Shaping a nanobody against ribosomal protein eL18

The starting design is a 117-residue nanobody that rests its CDR2 and CDR3 loops, along with part of its framework, against the large ribosomal subunit protein eL18.

Target sequence: MAKKIRKTNPVLVQLVRYLKIKSHENNAPIWKDIAERLERPLKNWANVNISRIERYANENEVVIVPGKVLSCGDLSKKITIAAWSFSKKAREKIEKAGGRCISIEQLVEENPEGKNVRIIG

Starting nanobody: EVQLVESGGGLVQPGGSLTLSCAASGFTLDTFTLAWYRQAPGKKRELVAFIGFEGTAFYMDSVKGRFTISRDNAKNSVYLQMNSLRAEDTAVYYCAALDKDTLEESWGQGTLVTVSS

Computed backbone of the complex, before any changes:
Amino acid sequence: MAKKIRKTNPVLVQLVRYLKIKSHENNAPIWKDIAERLERPLKNWANVNISRIERYANENEVVIVPGKVLSCGDLSKKITIAAWSFSKKAREKIEKAGGRCISIEQLVEENPEGKNVRIIG
Amino acid sequence: EVQLVESGGGLVQPGGSLTLSCAASGFTLDTFTLAWYRQAPGKKRELVAFIGFEGTAFYMDSVKGRFTISRDNAKNSVYLQMNSLRAEDTAVYYCAALDKDTLEESWGQGTLVTVSS
């Protein structure tokens, strides 16, 4: 039984539900994986600094972080990053490198089958 | 003091339109997910629509195609354009700002929308 913050916040509950539906509809297991990670307690969510994204992601890649993107480090690569949230400074650094900060919902809408998406976190 | 203040509610005929506004003071909305909720008499409060910091909107099925949420970070405001209104849209509408780091929400006091002949 999942005990969770998600039961008390309708936006998160809706995201989790949306991901599970889209995983089934598009035969895209990645969305179910992300949904299950977001069902965990908030303290167990990913917290991923820019430096880790720079280290593991390739230029022009699409990255999903099931949690928060933090601002420590430098980003020189043009990367599209979807996450639950971004610090303000992290958004600035990603955009300065020519990349995009998007919501998880937007990523699913743009890429329903979840192809070529790297999970970091 | 941190406040969200809704406005624009009122009485409208079925098929009509209304624009709700919500302005924040005491904090900036630019990093928040912004949402509209509604509560009809005798019913639980329900999510209507939300919009992320980047401007991507999401709508519950009951309002999809009829309602449009938008944000204006320069005016520190969020809006709900409601078209093709129906009797079942009658409710008190609440603006909320979700802090996605803590999952805590800040709420307005609500604005009443009545859809009636």

All structures and binding effects described here come from computer prediction, and none has been measured at the bench. Numbering runs sequentially along each chain, with no antibody scheme, and residues belong to the nanobody unless identified as the target's.

Framework residues Y37, L47 and M60 cover the target helix bearing P10, V11 and Q14. In CDR2, F50 and F58 span that helix and target E105, F53 lies against target F86, R91 and C101, and E54 hydrogen-bonds to target S103. CDR3 gathers around target W84, while D30 in CDR1 forms a salt bridge with target K88. Each candidate is built from and compared with the template, meaning the best design so far.

1. Problem: What do F53R and E54L do together in CDR2? Solution: They are expected to reduce affinity sharply, and no reliable binding arrangement emerges. Losing both the aromatic ring beside target R91 and the side-chain hydrogen bonds to target S103 may explain this, though the effects cannot be separated.

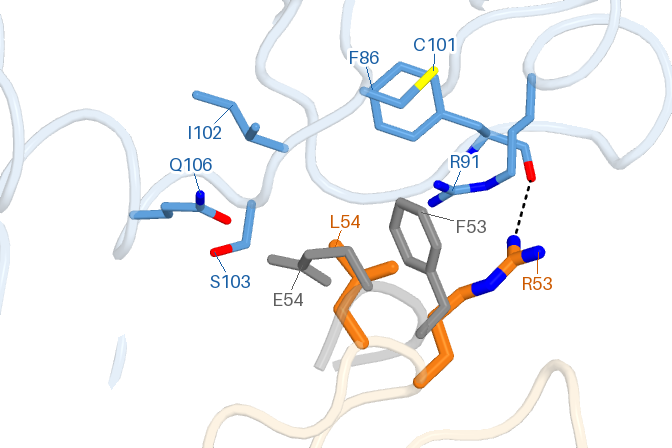
F53R and E54L near target F86, R91, C101 and S103, with old side chains gray, new ones orange and target residues blue. Throughout, dashed lines are the polar contacts of just the one model drawn; only those that persist from model to model count as bonds in the text.

2. Problem: How does F53P fare alongside L103I in CDR3? Solution: A large drop in affinity is expected, with the nanobody's placement left uncertain. Proline removes the aromatic surface and constrains the backbone, while isoleucine reshapes a side chain that meets target L12, L42 and W84. Either could be responsible.

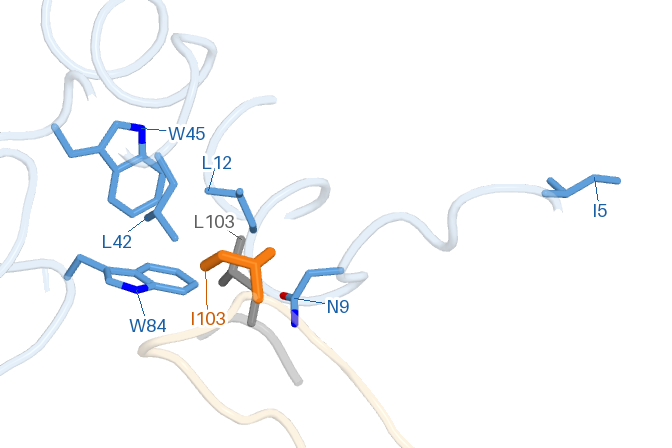
L103I beside target L12, L42, W45 and W84.

3. Problem: What if L103I is paired with F50A in CDR2? Solution: This pair is expected to reduce affinity greatly. F50 reaches target V11, Q14 and E105, whereas alanine only grazes that valine, and F53, E54 and M60 also lose contacts. I103 still nestles against target L42 and W84, so the missing ring is the likelier, though unproven, cause.

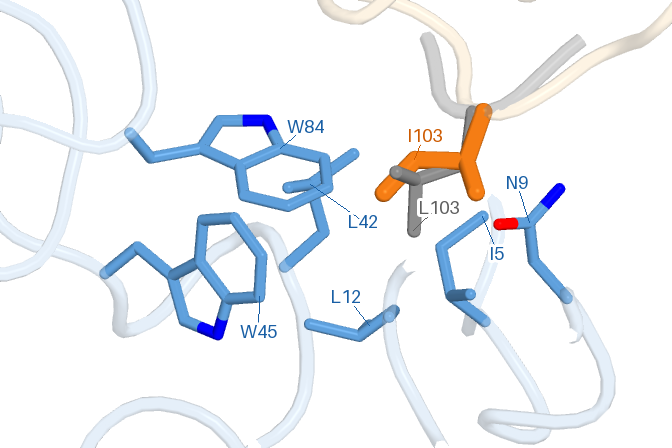
L103I among target N9, L42, W45 and W84.

4. Problem: What follows from combining F53D, T56N and L103Y? Solution: Predicted affinity falls steeply, and no dependable complex is modelled. The candidate puts a charge in place of the F53 ring, alters the hydrogen-bond partner of target Q106 and adds bulk near target W84. Any of these might disturb the fit.

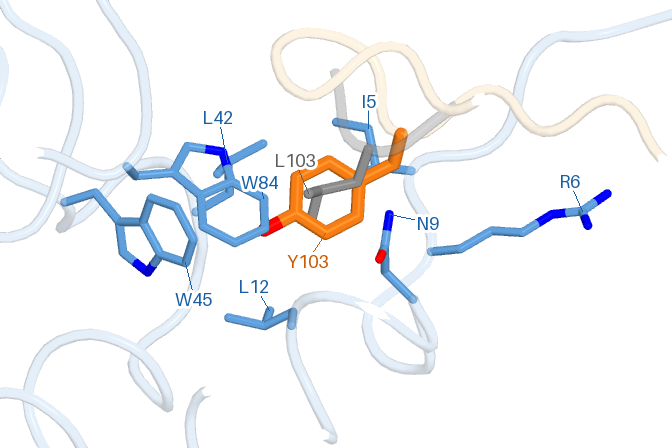
L103Y near target L12, L42, W45 and W84.

5. Problem: How do T31R in CDR1 and F50M and F58L in CDR2 act together? Solution: The trio is expected to reduce affinity severely, leaving no trustworthy pose. T31 lies at the edge of target K88 and R91, where arginine might be repelled, and the rings beside target Q14 disappear at the same time. No single substitution can be blamed.

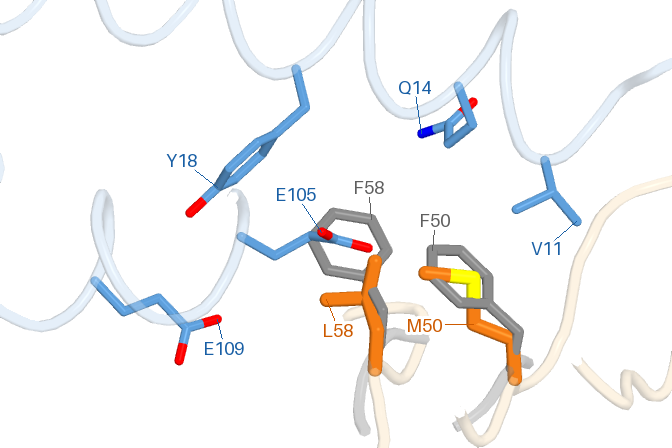
F50M and F58L beside target V11, Q14, Y18 and E105.

6. Problem: What does T33W do in CDR1? Solution: On its own, it is expected to reduce affinity drastically. Threonine just brushes target V11, and with tryptophan the nanobody has no clear placement. There may be no room for so large a ring.

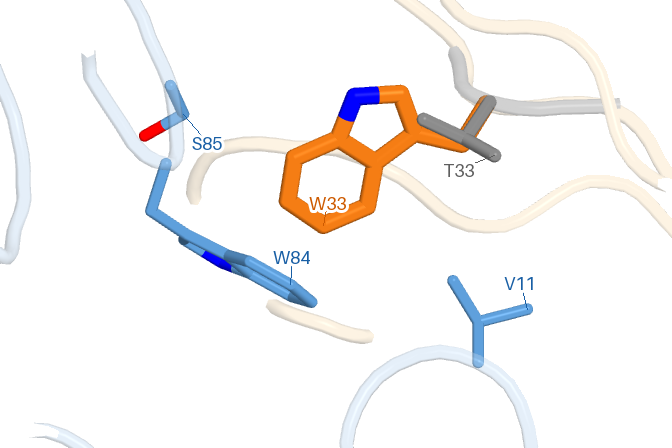
T33W, laid onto the template's pose, near target V11, W84 and S85.

7. Problem: What is the effect of L103D? Solution: It is expected to reduce affinity. Aspartate forms a salt bridge with target K68 and a backbone hydrogen bond with target I5, but gives up leucine's contacts with target L12, L42 and W84. The D30 salt bridge also goes. The new polar links apparently fail to repay the lost hydrophobic burial.

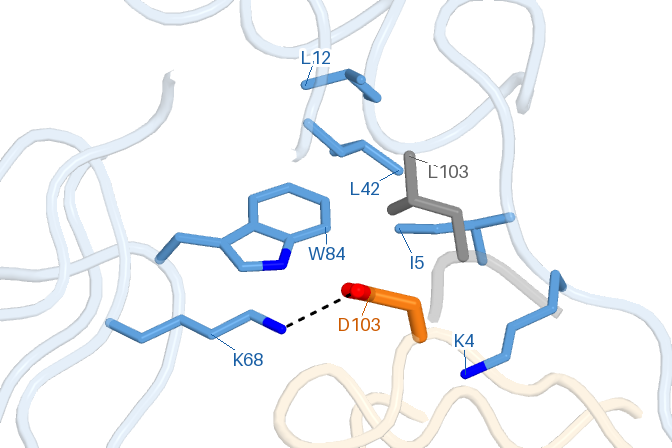
L103D with target I5, L42, K68 and W84.

8. Problem: How does E105L in the nanobody's CDR3 fare? Solution: Expected affinity is much lower. Leucine settles against target P10, which glutamate only skims, but L47 loses target P10 and V11, and L98 loses target N9. The local gain seems to unseat the framework from the helix.

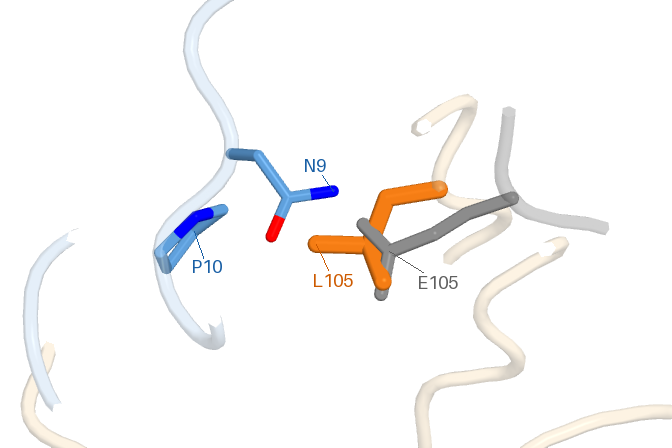
The nanobody's E105L next to target N9 and P10.

9. Problem: What does F58L do alone? Solution: It is expected to enhance affinity, and this candidate becomes the template. Leucine keeps contact with target Y18 and E105 while L47 takes over at target Q14, and T56 reaches target E105. The smaller side chain may let its neighbours sit closer, outweighing losses that include the D30 salt bridge. This suggests that candidate 5 suffers from its other substitutions or from the combination.

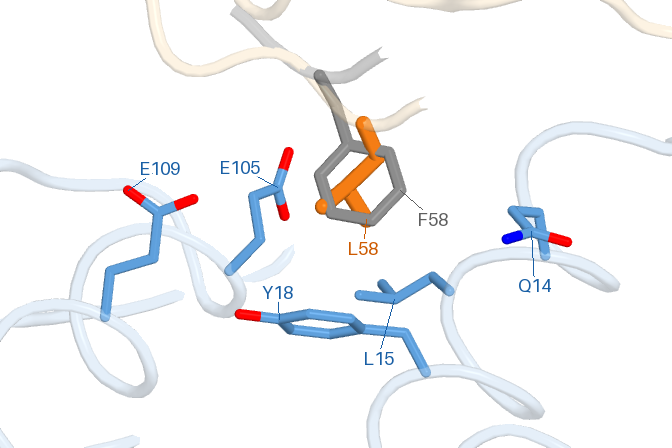
F58L among target Q14, Y18 and E105.

10. Problem: What happens with K100R in CDR3? Solution: Predicted affinity is essentially unchanged, so the template stays. Both residues lean on target W84 and hydrogen-bond to it through their backbone. Arginine adds a salt bridge to target E105, perhaps offset by losses such as the hydrogen bond from T56 to target Q106.

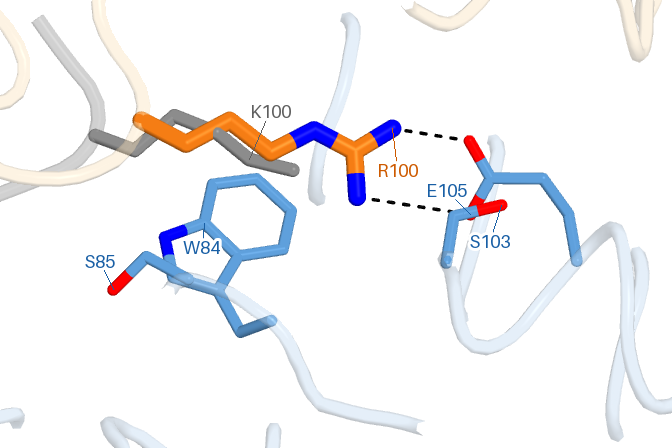
K100R near target W84, S85 and E105.

11. Problem: What comes of E54D with L103M? Solution: Together they are expected to enhance affinity, and both enter the template. The shorter aspartate preserves the hydrogen bonds to target S103, which F53 now touches too. Methionine stays on target W84 but lacks leucine's contact with target L42. A snugger CDR2 is possible, but the contacts do not clearly explain the gain.

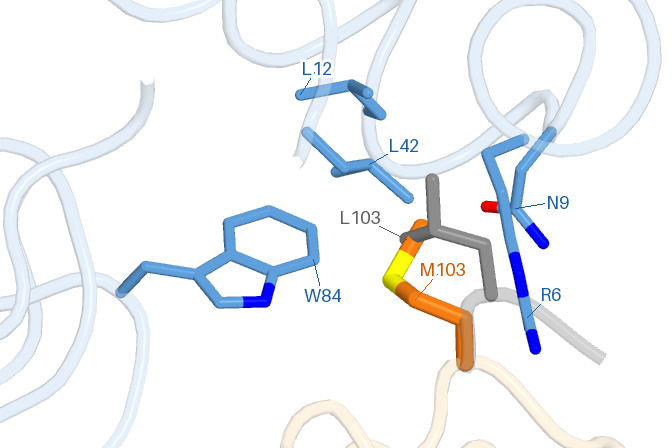
L103M beside target L12, L42 and W84.

12. Problem: How do G52T and T56V in CDR2 combine with D101E in CDR3? Solution: Enhanced affinity is expected, and all three are carried forward. Threonine rests on target S103 and E105, where glycine offers almost nothing. Valine retains contact with target E105 and Q106 without the former hydrogen bond. E101 trades a salt bridge with target K68 for a backbone hydrogen bond to it, and meets target S87. Fuller packing may help, but no substitution earns the credit alone.

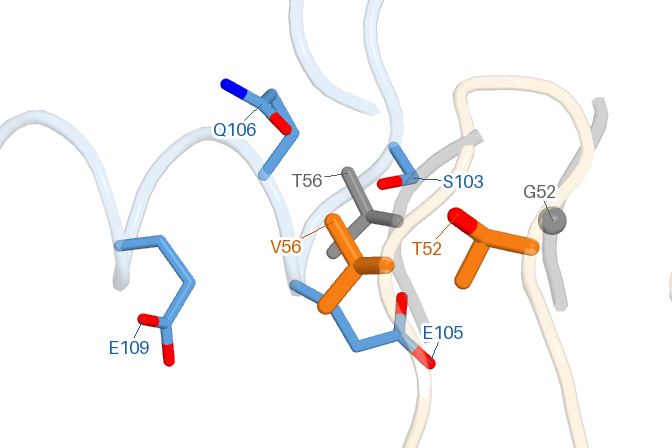
G52T and T56V near target S103, E105 and Q106.

13. Problem: What does S106A do at the end of CDR3? Solution: Affinity is expected to hold steady, and the template keeps serine. Either side chain only skirts the target's N-terminus around A2, so the hydroxyl probably contributes little.

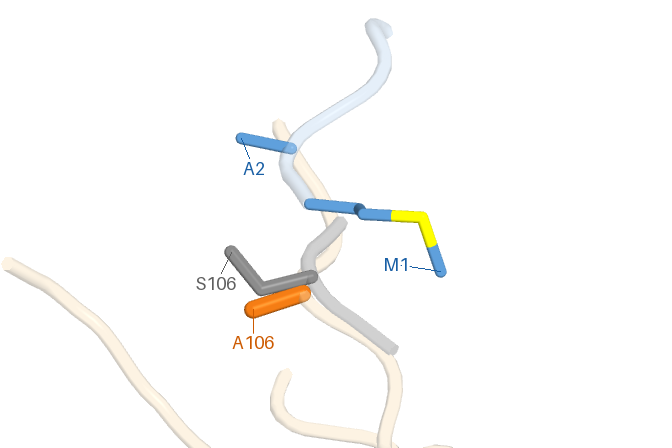
S106A beside target M1 and A2.

14. Problem: How does E101S affect the interface? Solution: It is expected to leave affinity about the same and is not adopted. The backbone hydrogen bond to target K68 survives, while a hydrogen bond to the backbone of target F86 replaces contact with target S87. A negative charge appears dispensable here.

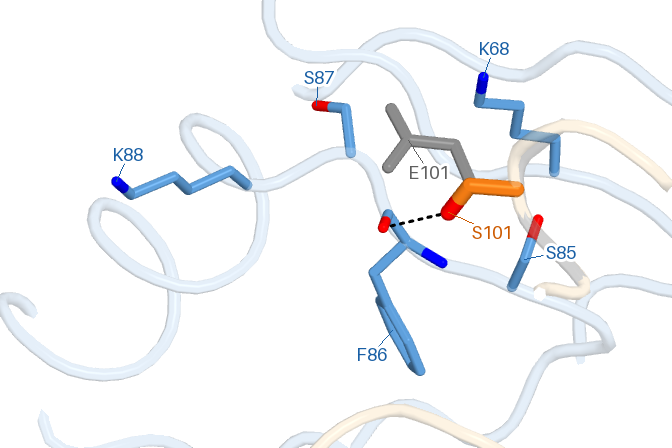
E101S with target K68, F86 and S87.

15. Problem: What happens when D54E and L58F restore starting residues alongside K100Q? Solution: The combination is expected to reduce affinity substantially. The substituted residues keep their partners, but L47 loses target V11, F53 loses target C101 and V56 loses target E105. Bulkier residues at 54 and 58 may push their neighbours away, consistent with candidates 9 and 11, although K100Q could contribute.

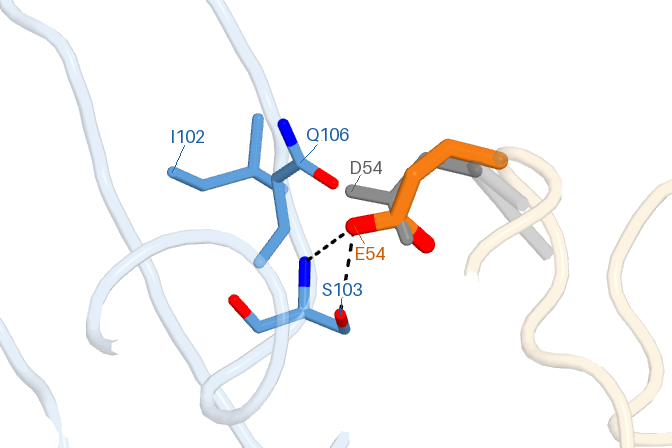
D54E near target I102, S103 and Q106.

16. Problem: What results from F53A in CDR2 with L98W in CDR3? Solution: A steep loss of affinity is predicted. Alanine makes no lasting contact where F53 meets target R91, C101, I102 and S103. Tryptophan touches target N9 in place of leucine's partners, target I5, V11 and W84. Both substitutions sacrifice packing, and either could drive the decline.

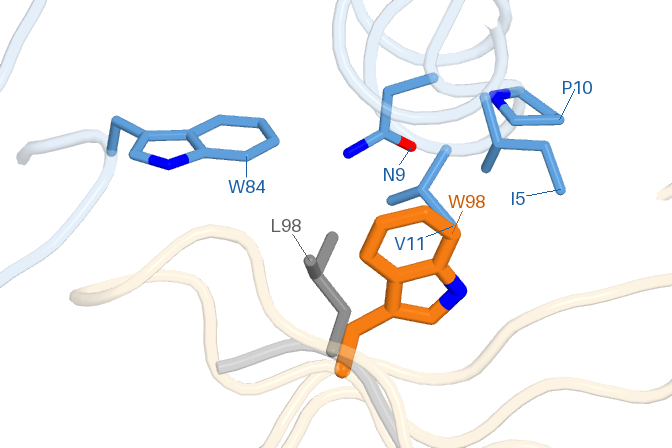
L98W among target I5, N9, V11 and W84.

The best design overall is candidate 12, carrying G52T, E54D, T56V, F58L, D101E and L103M. Its interface is modelled with confidence, and its predicted affinity is far above that of the starting design.

Final nanobody: EVQLVESGGGLVQPGGSLTLSCAASGFTLDTFTLAWYRQAPGKKRELVAFITFDGVALYMDSVKGRFTISRDNAKNSVYLQMNSLRAEDTAVYYCAALDKETMEESWGQGTLVTVSS

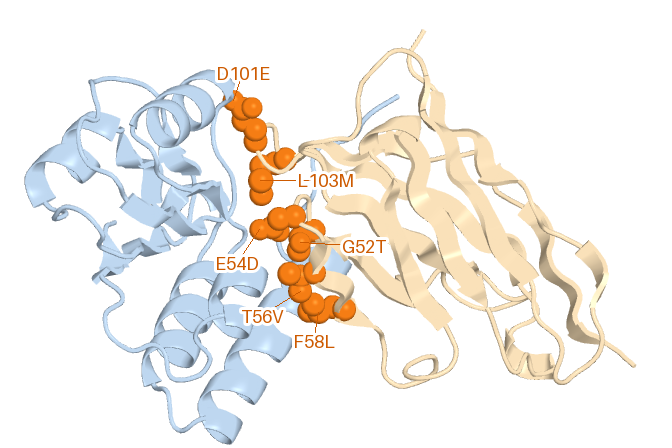
The whole final complex, with the target pale blue, the nanobody pale orange and side chains that differ from the start as orange spheres.

Against eL18, the predictions favor a closely fitted CDR2. That means aromatic rings at 50 and 53, a short hydrogen-bond acceptor at 54 for target S103, compact branched residues at 52 and 56, and leucine at 58 against target Y18. Of these preferences, only the one at 58 is tested in isolation. Beside them, hydrophobic Y37 and L47 cover target P10 and V11.

In CDR3, the predictions favor nonaromatic hydrophobic residues at 98 and 103 around target W84. Positions 100 and 101 hydrogen-bond through their backbones and tolerate some variation, as does peripheral 106. The changes to avoid are tryptophan at 33, aspartate at 103, leucine at the nanobody's 105 and combinations that strip the rings from 50 or 53. A new contact appears to be worth little here if it costs the surrounding hydrophobic fit.